Changing a minibinder against a fungal protein domain

The starting design is a 93-residue minibinder that lays its first strand alongside a strand of its target, a ribosomal protein/NADH dehydrogenase domain-containing protein from Auriculariales. All structures and binding outcomes here come from computation, not measurement.

Target: MYRLPKALPAVSLFHNPSSPHSRQVLNQLRASLSSPYPPSSTSSPLEFELEVVENKPTTEQLRTIRSYLNLPTTGDKSELQLEEPIVVNWNDGVASAGGAAPGEVLEALRRQRDEGTGEGKKDEGGSKGVFGWFKS

Starting design: GYITVVYRRSKDGYELRALYRVGSRVFEVARAIVRPGRVRLLIKEDNYSKEAIEKMLRQVASTLKLKKLVVKNYYAEKYAKLFKELGFKVEEE

Predicted complex (target, then binder):
């Protein structure tokens, strides 16, 4: 607001500190913020805010997350449960849960970073149209 | 209300903010600046500071080879037992 802020994707991790897999996911997300992504590349880190929540999602949050995963959103609380770790990008409607890696969430953030870098953002878009025209 | 931890990229690592959320209001309770081998802890609000410190430091303790913590003496003394339990060695600023 006061500094013309860029809208960063809001990402939540519903974290289980007792789960080794959940800790690995947290480490992946932190690494993507502080180091080049993909790892060992010359690319910049990803741009997002990561909120770590050690409480289970609310029923309403579960309905939203399940809709992002194309799962049924009707039922009582026990039927809506998802296995932690749960990673959610609230802005783009992308999520992962349970044993799934957060790869889809990370890749969506990478695409957004790459499209927003500005080095050739419209050149690629324009070339698509032009090349399609002259292919035959 | 409850405390969440928000991570954001910074120059040589990352920064954590412990936020107290109640209704639509959000208060920053504490901040941790994480660098290789050292964490600088800044307390903004004495209320809720124990939970904020515990949540931030517990989340990052496993990723640090050396657990050196820099914090004002008042909090170094107030939470000496907590820092020791988490494996941090407190250093003066």
């Amino acid at each position: 607001m006061y500094r013309l802020p860029k809208a960063l994707p809001a990402v939540s991790l519903f974290h289980n500190p007792s789960s080794p897999h959940s800790r690995q996911v947290l480490n992946q997300l932190r690494a993507s913020l502080s180091s080049p992504y993909p790892p060992s590349s010359t690319s910049s880190p990803l741009e997002f805010e990561l909120e770590v929540v050690e409480n289970k999602p609310t029923t309403e949050q579960l309905r939203t997350i399940r809709s992002y995963l194309n799962l049924p959103t009707t039922g009582d609380k026990s039927e809506l449960q998802l296995e932690e770790p749960i990673v959610v990008n609230w802005n783009d409607g992308v999520a992962s849960a349970g044993g799934a890696a957060p790869g889809e969430v990370l890749e969506a953030l990478r695409r957004q970073r790459d499209e927003g870098t500005g080095e050739g953002k419209k050149d690629e878009g324009g070339s698509k149209g032009v090349f399609g025209w002259f292919k035959s | 209300g409850y405390i969440t931890v928000v991570y954001r990229r910074s120059k040589d690592g990352y920064e954590l903010r412990a936020l107290y959320r109640v209704g639509s209001r959000v208060f920053e309770v504490a901040r941790a600046i994480v660098r290789p081998g050292r964490v600088r802890l800044l307390i903004k609000e004495d209320n809720y500071s124990k939970e904020a410190i515990e949540k931030m430091l517990r989340q990052v303790a496993s990723t640090l080879k050396l657990k050196k913590l820099v914090v004002k003496n008042y909090y170094a003394e107030k939470y000496a037992k907590l820092f020791k339990e988490l494996g941090f060695k407190v250093e003066e600023e």

Binder Val5 and Tyr7 form backbone hydrogen bonds with target Val52 and Leu50. Binder Arg8 and Arg21 form salt bridges with target Glu49 and Glu51, while binder Tyr7, Tyr14 and Gln59 meet Arg30 on a target helix. Each step alters the parent sequence, the best design so far. Changed residues always belong to the binder, and their contact partners to the target.

The first step is p.Glu85Lys + p.Lys89Glu, in the second helix and sixth strand, where neither residue steadily touches the target. Here's what the pair does to this binder: it raises predicted affinity greatly. The new residues make no steady contact either, so the interface doesn't explain the gain. Both changes enter the parent sequence.

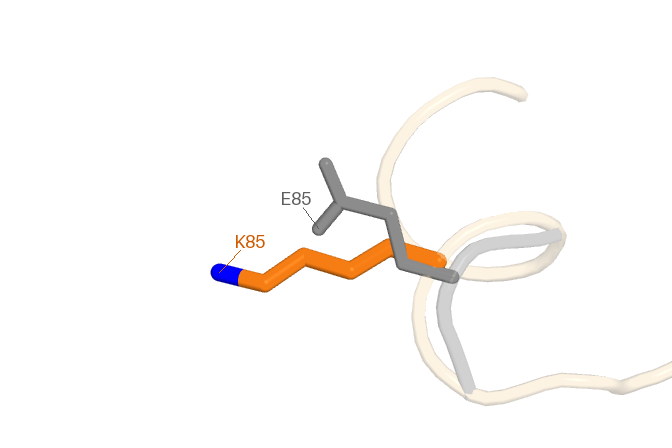
p.Glu85Lys with the old binder laid onto the new pose, old side chain gray and new orange; target residues, blue in these close-ups, are too distant to draw. Only one of the repeated predictions is pictured each time, with dashes for its possible hydrogen bonds; the text follows the consensus of the predictions, so the two can differ.

Next comes p.Tyr14His + p.Arg35Lys. Tyr14, on the second strand, rests against Arg30, while Arg35 has no steady partner. The prediction is a steep decline from the parent sequence. No reliable pose emerges. Histidine's smaller ring may cover Arg30 less well, though the two changes cannot be separated.

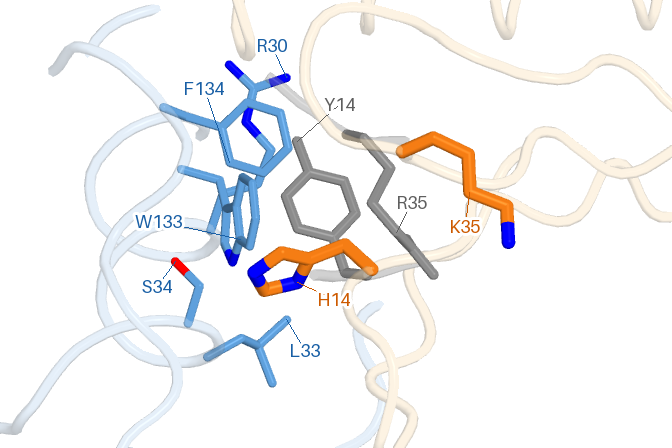
p.Tyr14His + p.Arg35Lys laid onto the parent's pose, with target Arg30, Leu33 and Ser34.

In p.Tyr7Ser + p.Asp12Leu, the outgoing tyrosine lies against Arg30, Leu50 and Val52, and the loop aspartate has no lasting contact. Predicted affinity for this variant goes down sharply. The complex cannot be modelled with confidence, plausibly because serine is too small to span the target's helix and strand.

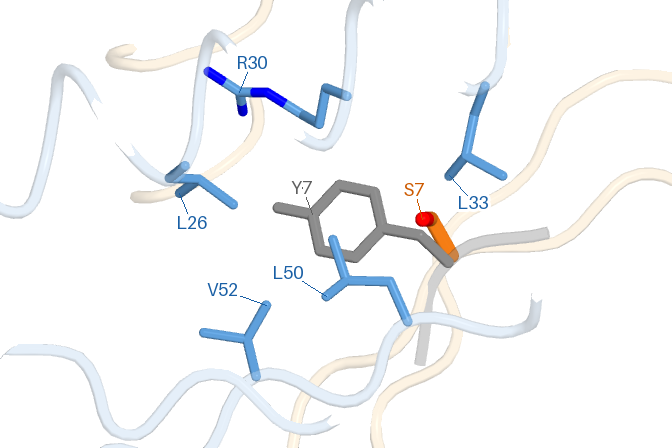
p.Tyr7Ser laid onto the parent's pose, with target Arg30, Leu50 and Val52.

The step p.Tyr7Met + p.Ser62Trp replaces the same tyrosine along with a first-helix serine that grazes Arg30. This lowers predicted affinity greatly. Met7 keeps the backbone bond to Leu50 and touches Arg30, Leu33 and Leu50, but not Val52, and Trp62 leans on Arg30. The pose shifts, and binder Gln59 loses Val52 and Glu54. Either the missing ring or the added bulk could be responsible.

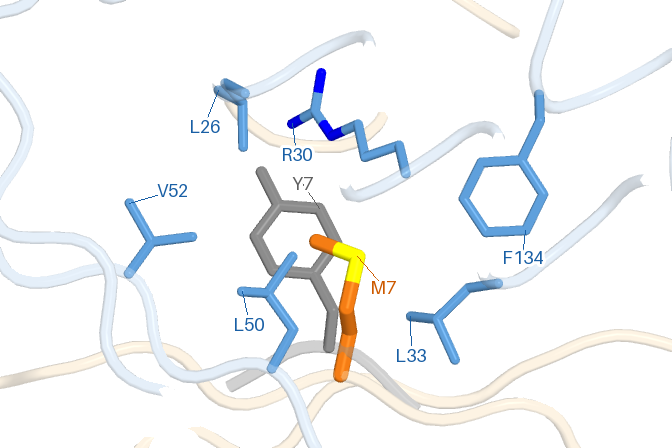
p.Tyr7Met with target Arg30, Leu33, Leu50 and Val52.

With p.Lys44Thr + p.Lys65Glu, the changes fall on loop lysines without steady target contacts. The prediction is an improvement over the parent sequence. Neither replacement gains a steady partner, but binder Tyr14 now hydrogen-bonds to the Arg30 backbone, so any benefit is probably indirect. Both changes are carried forward.

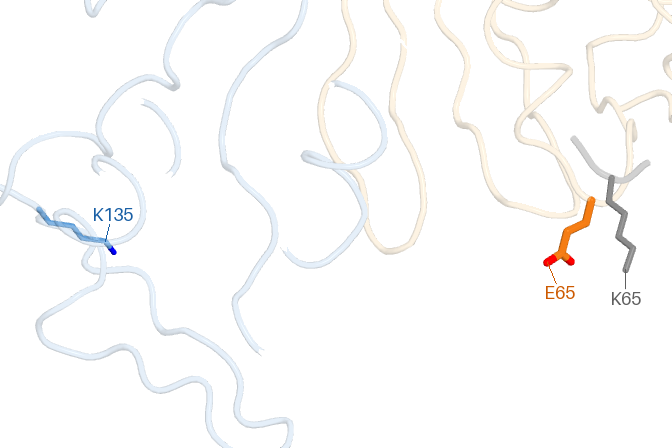
p.Lys65Glu with target Lys135.

Back on the first strand, p.Tyr2Arg + p.Val5Phe replaces a tyrosine resting on Asn55 and the valine backbone-paired with Val52. Predicted affinity goes down a long way. Phe5 retains the pairing, but Arg2 only brushes Val53 and Asn55, and binder Tyr14 loses Ser34 and its Arg30 hydrogen bond. Keeping the backbone pairing appears not to be enough.

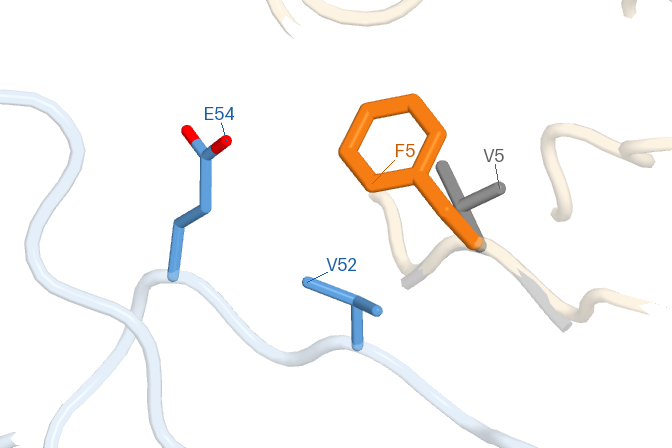
p.Val5Phe with target Val52 and Glu54.

The change p.Asn73Lys affects a second-helix residue with no steady target contact. Here's what it does: it raises predicted affinity. Lys73 also stays clear of the target. Lysine generally suits helices better than asparagine, which might help, but the contacts offer no explanation. It joins the parent sequence.

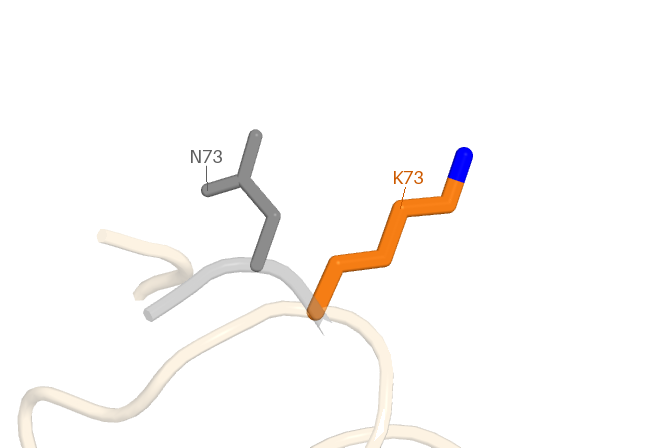
p.Asn73Lys, with no target residue near enough to draw.

Now consider p.Val5Gly + p.Gln59Asn. Val5 pairs with Val52, while Gln59, on the first helix, touches Val52 and hydrogen-bonds to Glu54 and, through a backbone bond, Arg30. The modelled result is a large decline, with no dependable pose. Glycine may loosen the strand, and the shorter asparagine may fall short of glutamine's partners.

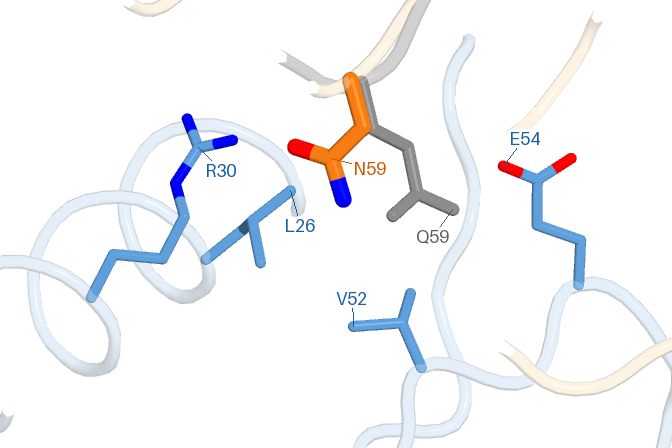
p.Gln59Asn laid onto the parent's pose, with target Arg30, Val52 and Glu54.

The single change p.Val6Asn replaces a first-strand valine lying against Glu49 and Glu51. Predicted affinity drops sharply. Asn6 retains only Glu51, and hydrogen bonds from binder Thr4 to Glu51 and binder Tyr14 to Arg30 disappear. Valine's compact, strand-favoring shape probably fits between the glutamates better.

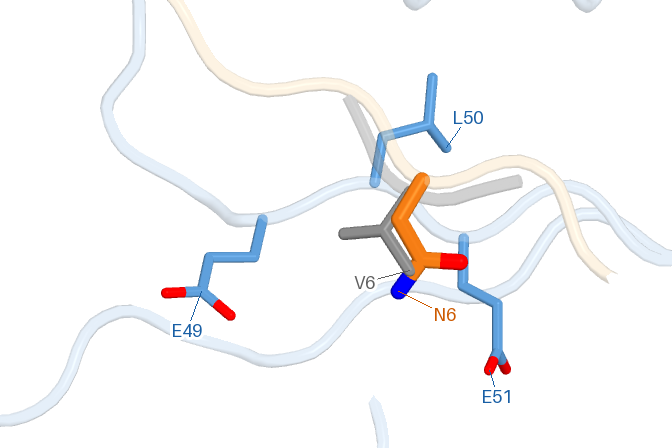
p.Val6Asn with target Glu49, Leu50 and Glu51.

In p.Gln59Phe + p.Thr63Ile, the glutamine linking Arg30, Val52 and Glu54 changes together with a helix threonine that skims Arg30. The pair lowers predicted affinity greatly. Phe59 finds no steady partner, Ile63 still only skims Arg30, and the pose moves, separating binder Tyr14 from Arg30. Losing glutamine's hydrogen-bonding amide is one likely cause.

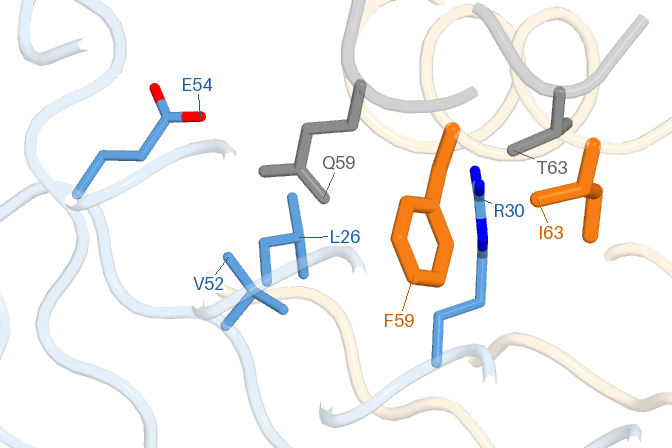
p.Gln59Phe + p.Thr63Ile with target Arg30, Val52 and Glu54.

The step p.Val6Leu + p.Gln59Met revisits the valine on Glu49 and Glu51 and the same linking glutamine. The prediction is a marked decline from the parent sequence. Leu6 touches only Glu51. Met59 contacts Leu26 and Val52 and keeps the backbone bond with Arg30, but has no hydrogen bond to Glu54, and binder Tyr14 loses Arg30 and Ser34. Extra hydrophobic contact seems not to compensate.

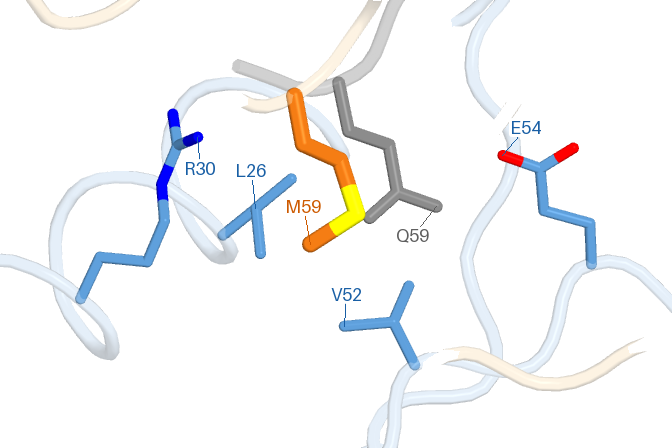
p.Gln59Met with target Leu26, Arg30, Val52 and Glu54.

For p.Tyr7His + p.Ser62Asp, the outgoing tyrosine hydrogen-bonds to Arg30 and lies against it, Leu50 and Val52, while the serine grazes Asn27 and Arg30. Predicted affinity goes down. His7 preserves the packing and backbone pairing but not the Arg30 hydrogen bond, and Asp62 brushes Arg23 and Asn27. The decline is milder than with Ser7 or Met7, suggesting that a ring helps, though the accompanying changes differ.

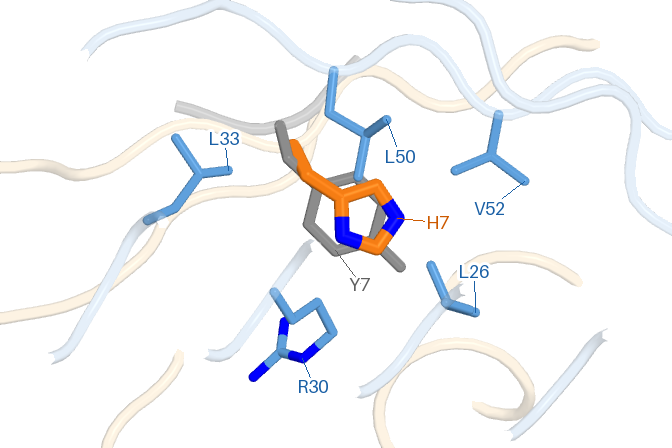
p.Tyr7His with target Arg30, Leu50 and Val52.

Next is p.Tyr14Asp + p.Lys67Arg. Tyr14 now covers Arg30, Leu33 and Ser34 and bonds to the Arg30 backbone; the loop lysine has no steady partner. The pair cuts predicted affinity heavily. Neither new residue holds a contact, the pose shifts, and binder Tyr7 loses its packing with Leu50 and Val52. As with histidine, the missing tyrosine ring is the likelier cause.

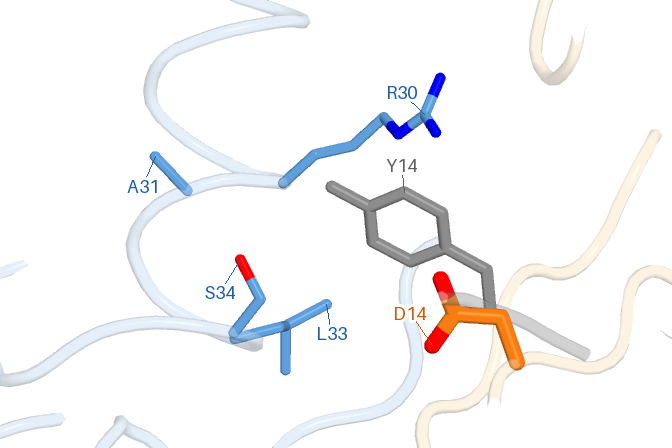
p.Tyr14Asp with target Arg30, Ala31, Leu33 and Ser34.

The change p.Arg8Tyr replaces the first-strand arginine that lies along Glu49 and forms a salt bridge with it. A large decline is predicted. Tyr8 makes no steady contact, and binder Tyr14 loses its Arg30 hydrogen bond. A neutral ring presumably cannot stand in for arginine's reach and charge.

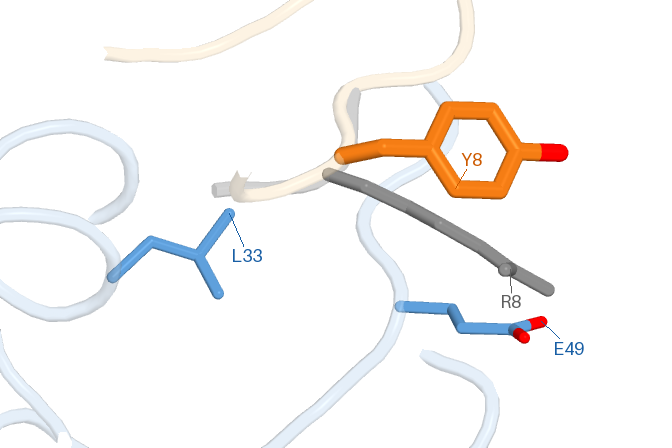
p.Arg8Tyr with target Leu33 and Glu49.

In p.Val6Ile + p.Gln59Phe, the outgoing residues are again the valine on Glu49 and Glu51 and the glutamine meeting Arg30, Val52 and Glu54. Predicted affinity falls steeply. Ile6 touches only Glu51 and Phe59 only Arg30. The pose shifts, and binder Lys55 replaces Arg58 in a salt bridge with Glu54. Since Phe59 appeared in an earlier large decline, isoleucine's share is uncertain.

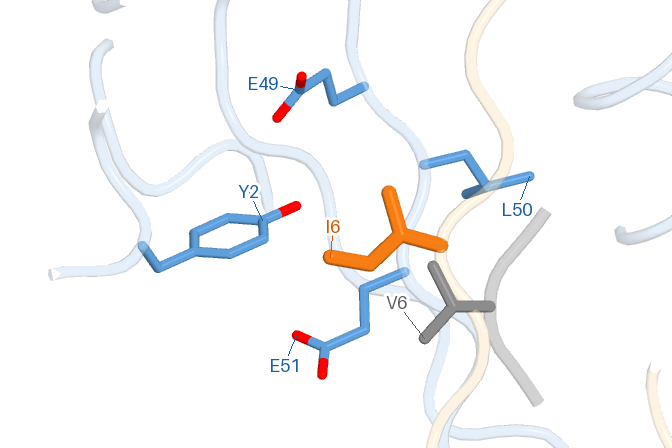
p.Val6Ile with target Tyr2, Glu49, Leu50 and Glu51.

The step p.Thr44Leu + p.Glu89Lys alters a loop position and restores the original sixth-strand lysine; neither outgoing residue steadily touches the target. It lowers predicted affinity. The replacements also lack contacts. Binder Arg9 gains a hydrogen bond to the Leu33 backbone while binder Arg58 loses its Glu54 salt bridge, but the link to these changes is unclear.

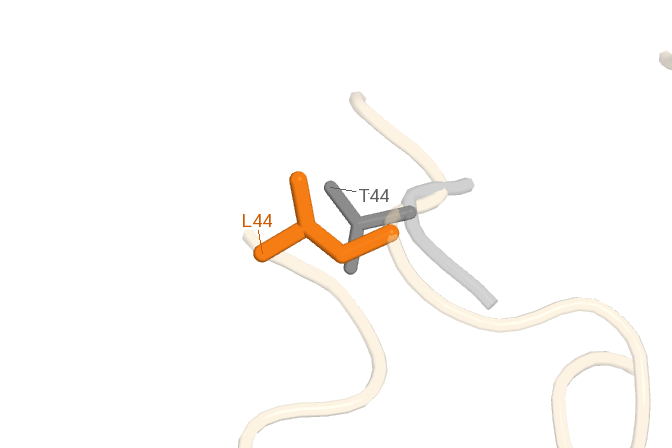
p.Thr44Leu, with no target residue near enough to draw.

With p.Tyr7Leu + p.Arg8Lys, the changes replace the tyrosine on Arg30, Leu50 and Val52 and the arginine paired with Glu49. The prediction is a severe decline from the parent sequence, and no trustworthy pose is found. Leucine lacks the ring and hydroxyl, while lysine keeps the charge but not arginine's broad head; either loss could matter.

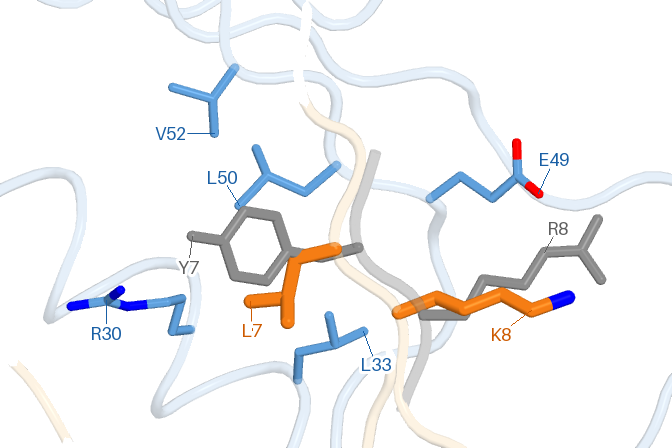
p.Tyr7Leu + p.Arg8Lys laid onto the parent's pose, with target Arg30, Glu49, Leu50 and Val52.

The best design overall carries p.Lys44Thr + p.Lys65Glu + p.Asn73Lys + p.Glu85Lys + p.Lys89Glu. Its interface is confidently modelled, and it is predicted to bind far better than the start, although none of these residues steadily touches the target.

Final design: GYITVVYRRSKDGYELRALYRVGSRVFEVARAIVRPGRVRLLITEDNYSKEAIEKMLRQVASTLELKKLVVKKYYAEKYAKLFKKLGFEVEEE

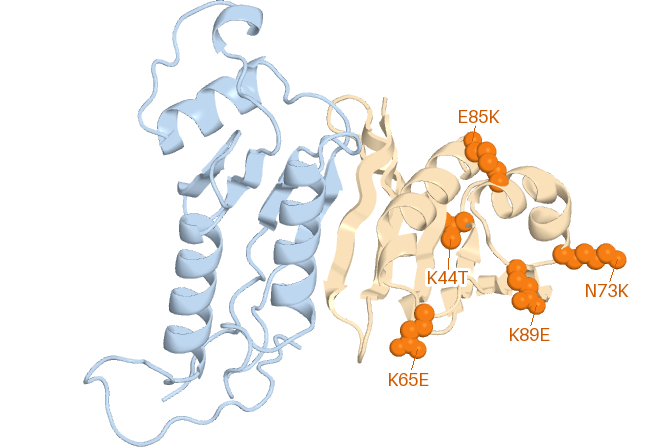
The final complex, target pale blue and binder pale orange, with side chains that differ from the start as orange spheres.

For this target, the predictions favor a binder strand paired through positions 5 and 7 with target Val52 and Leu50. They favor compact valine at binder position 6 and arginine at 8, facing the target's acidic Glu49 and Glu51. Tyrosines at binder positions 7 and 14 supply rings and hydrogen bonds around target Arg30, and glutamine at 59 offers a long polar side chain toward target Glu54. The evidence is cleanest for binder Val6 and Arg8, each changed alone. The predictions argue against shrinking the tyrosines, shortening Gln59 or making it hydrophobic, and removing the charge at position 8. Every predicted gain comes from keeping these contacts and changing residues away from the interface, though not every such change helps.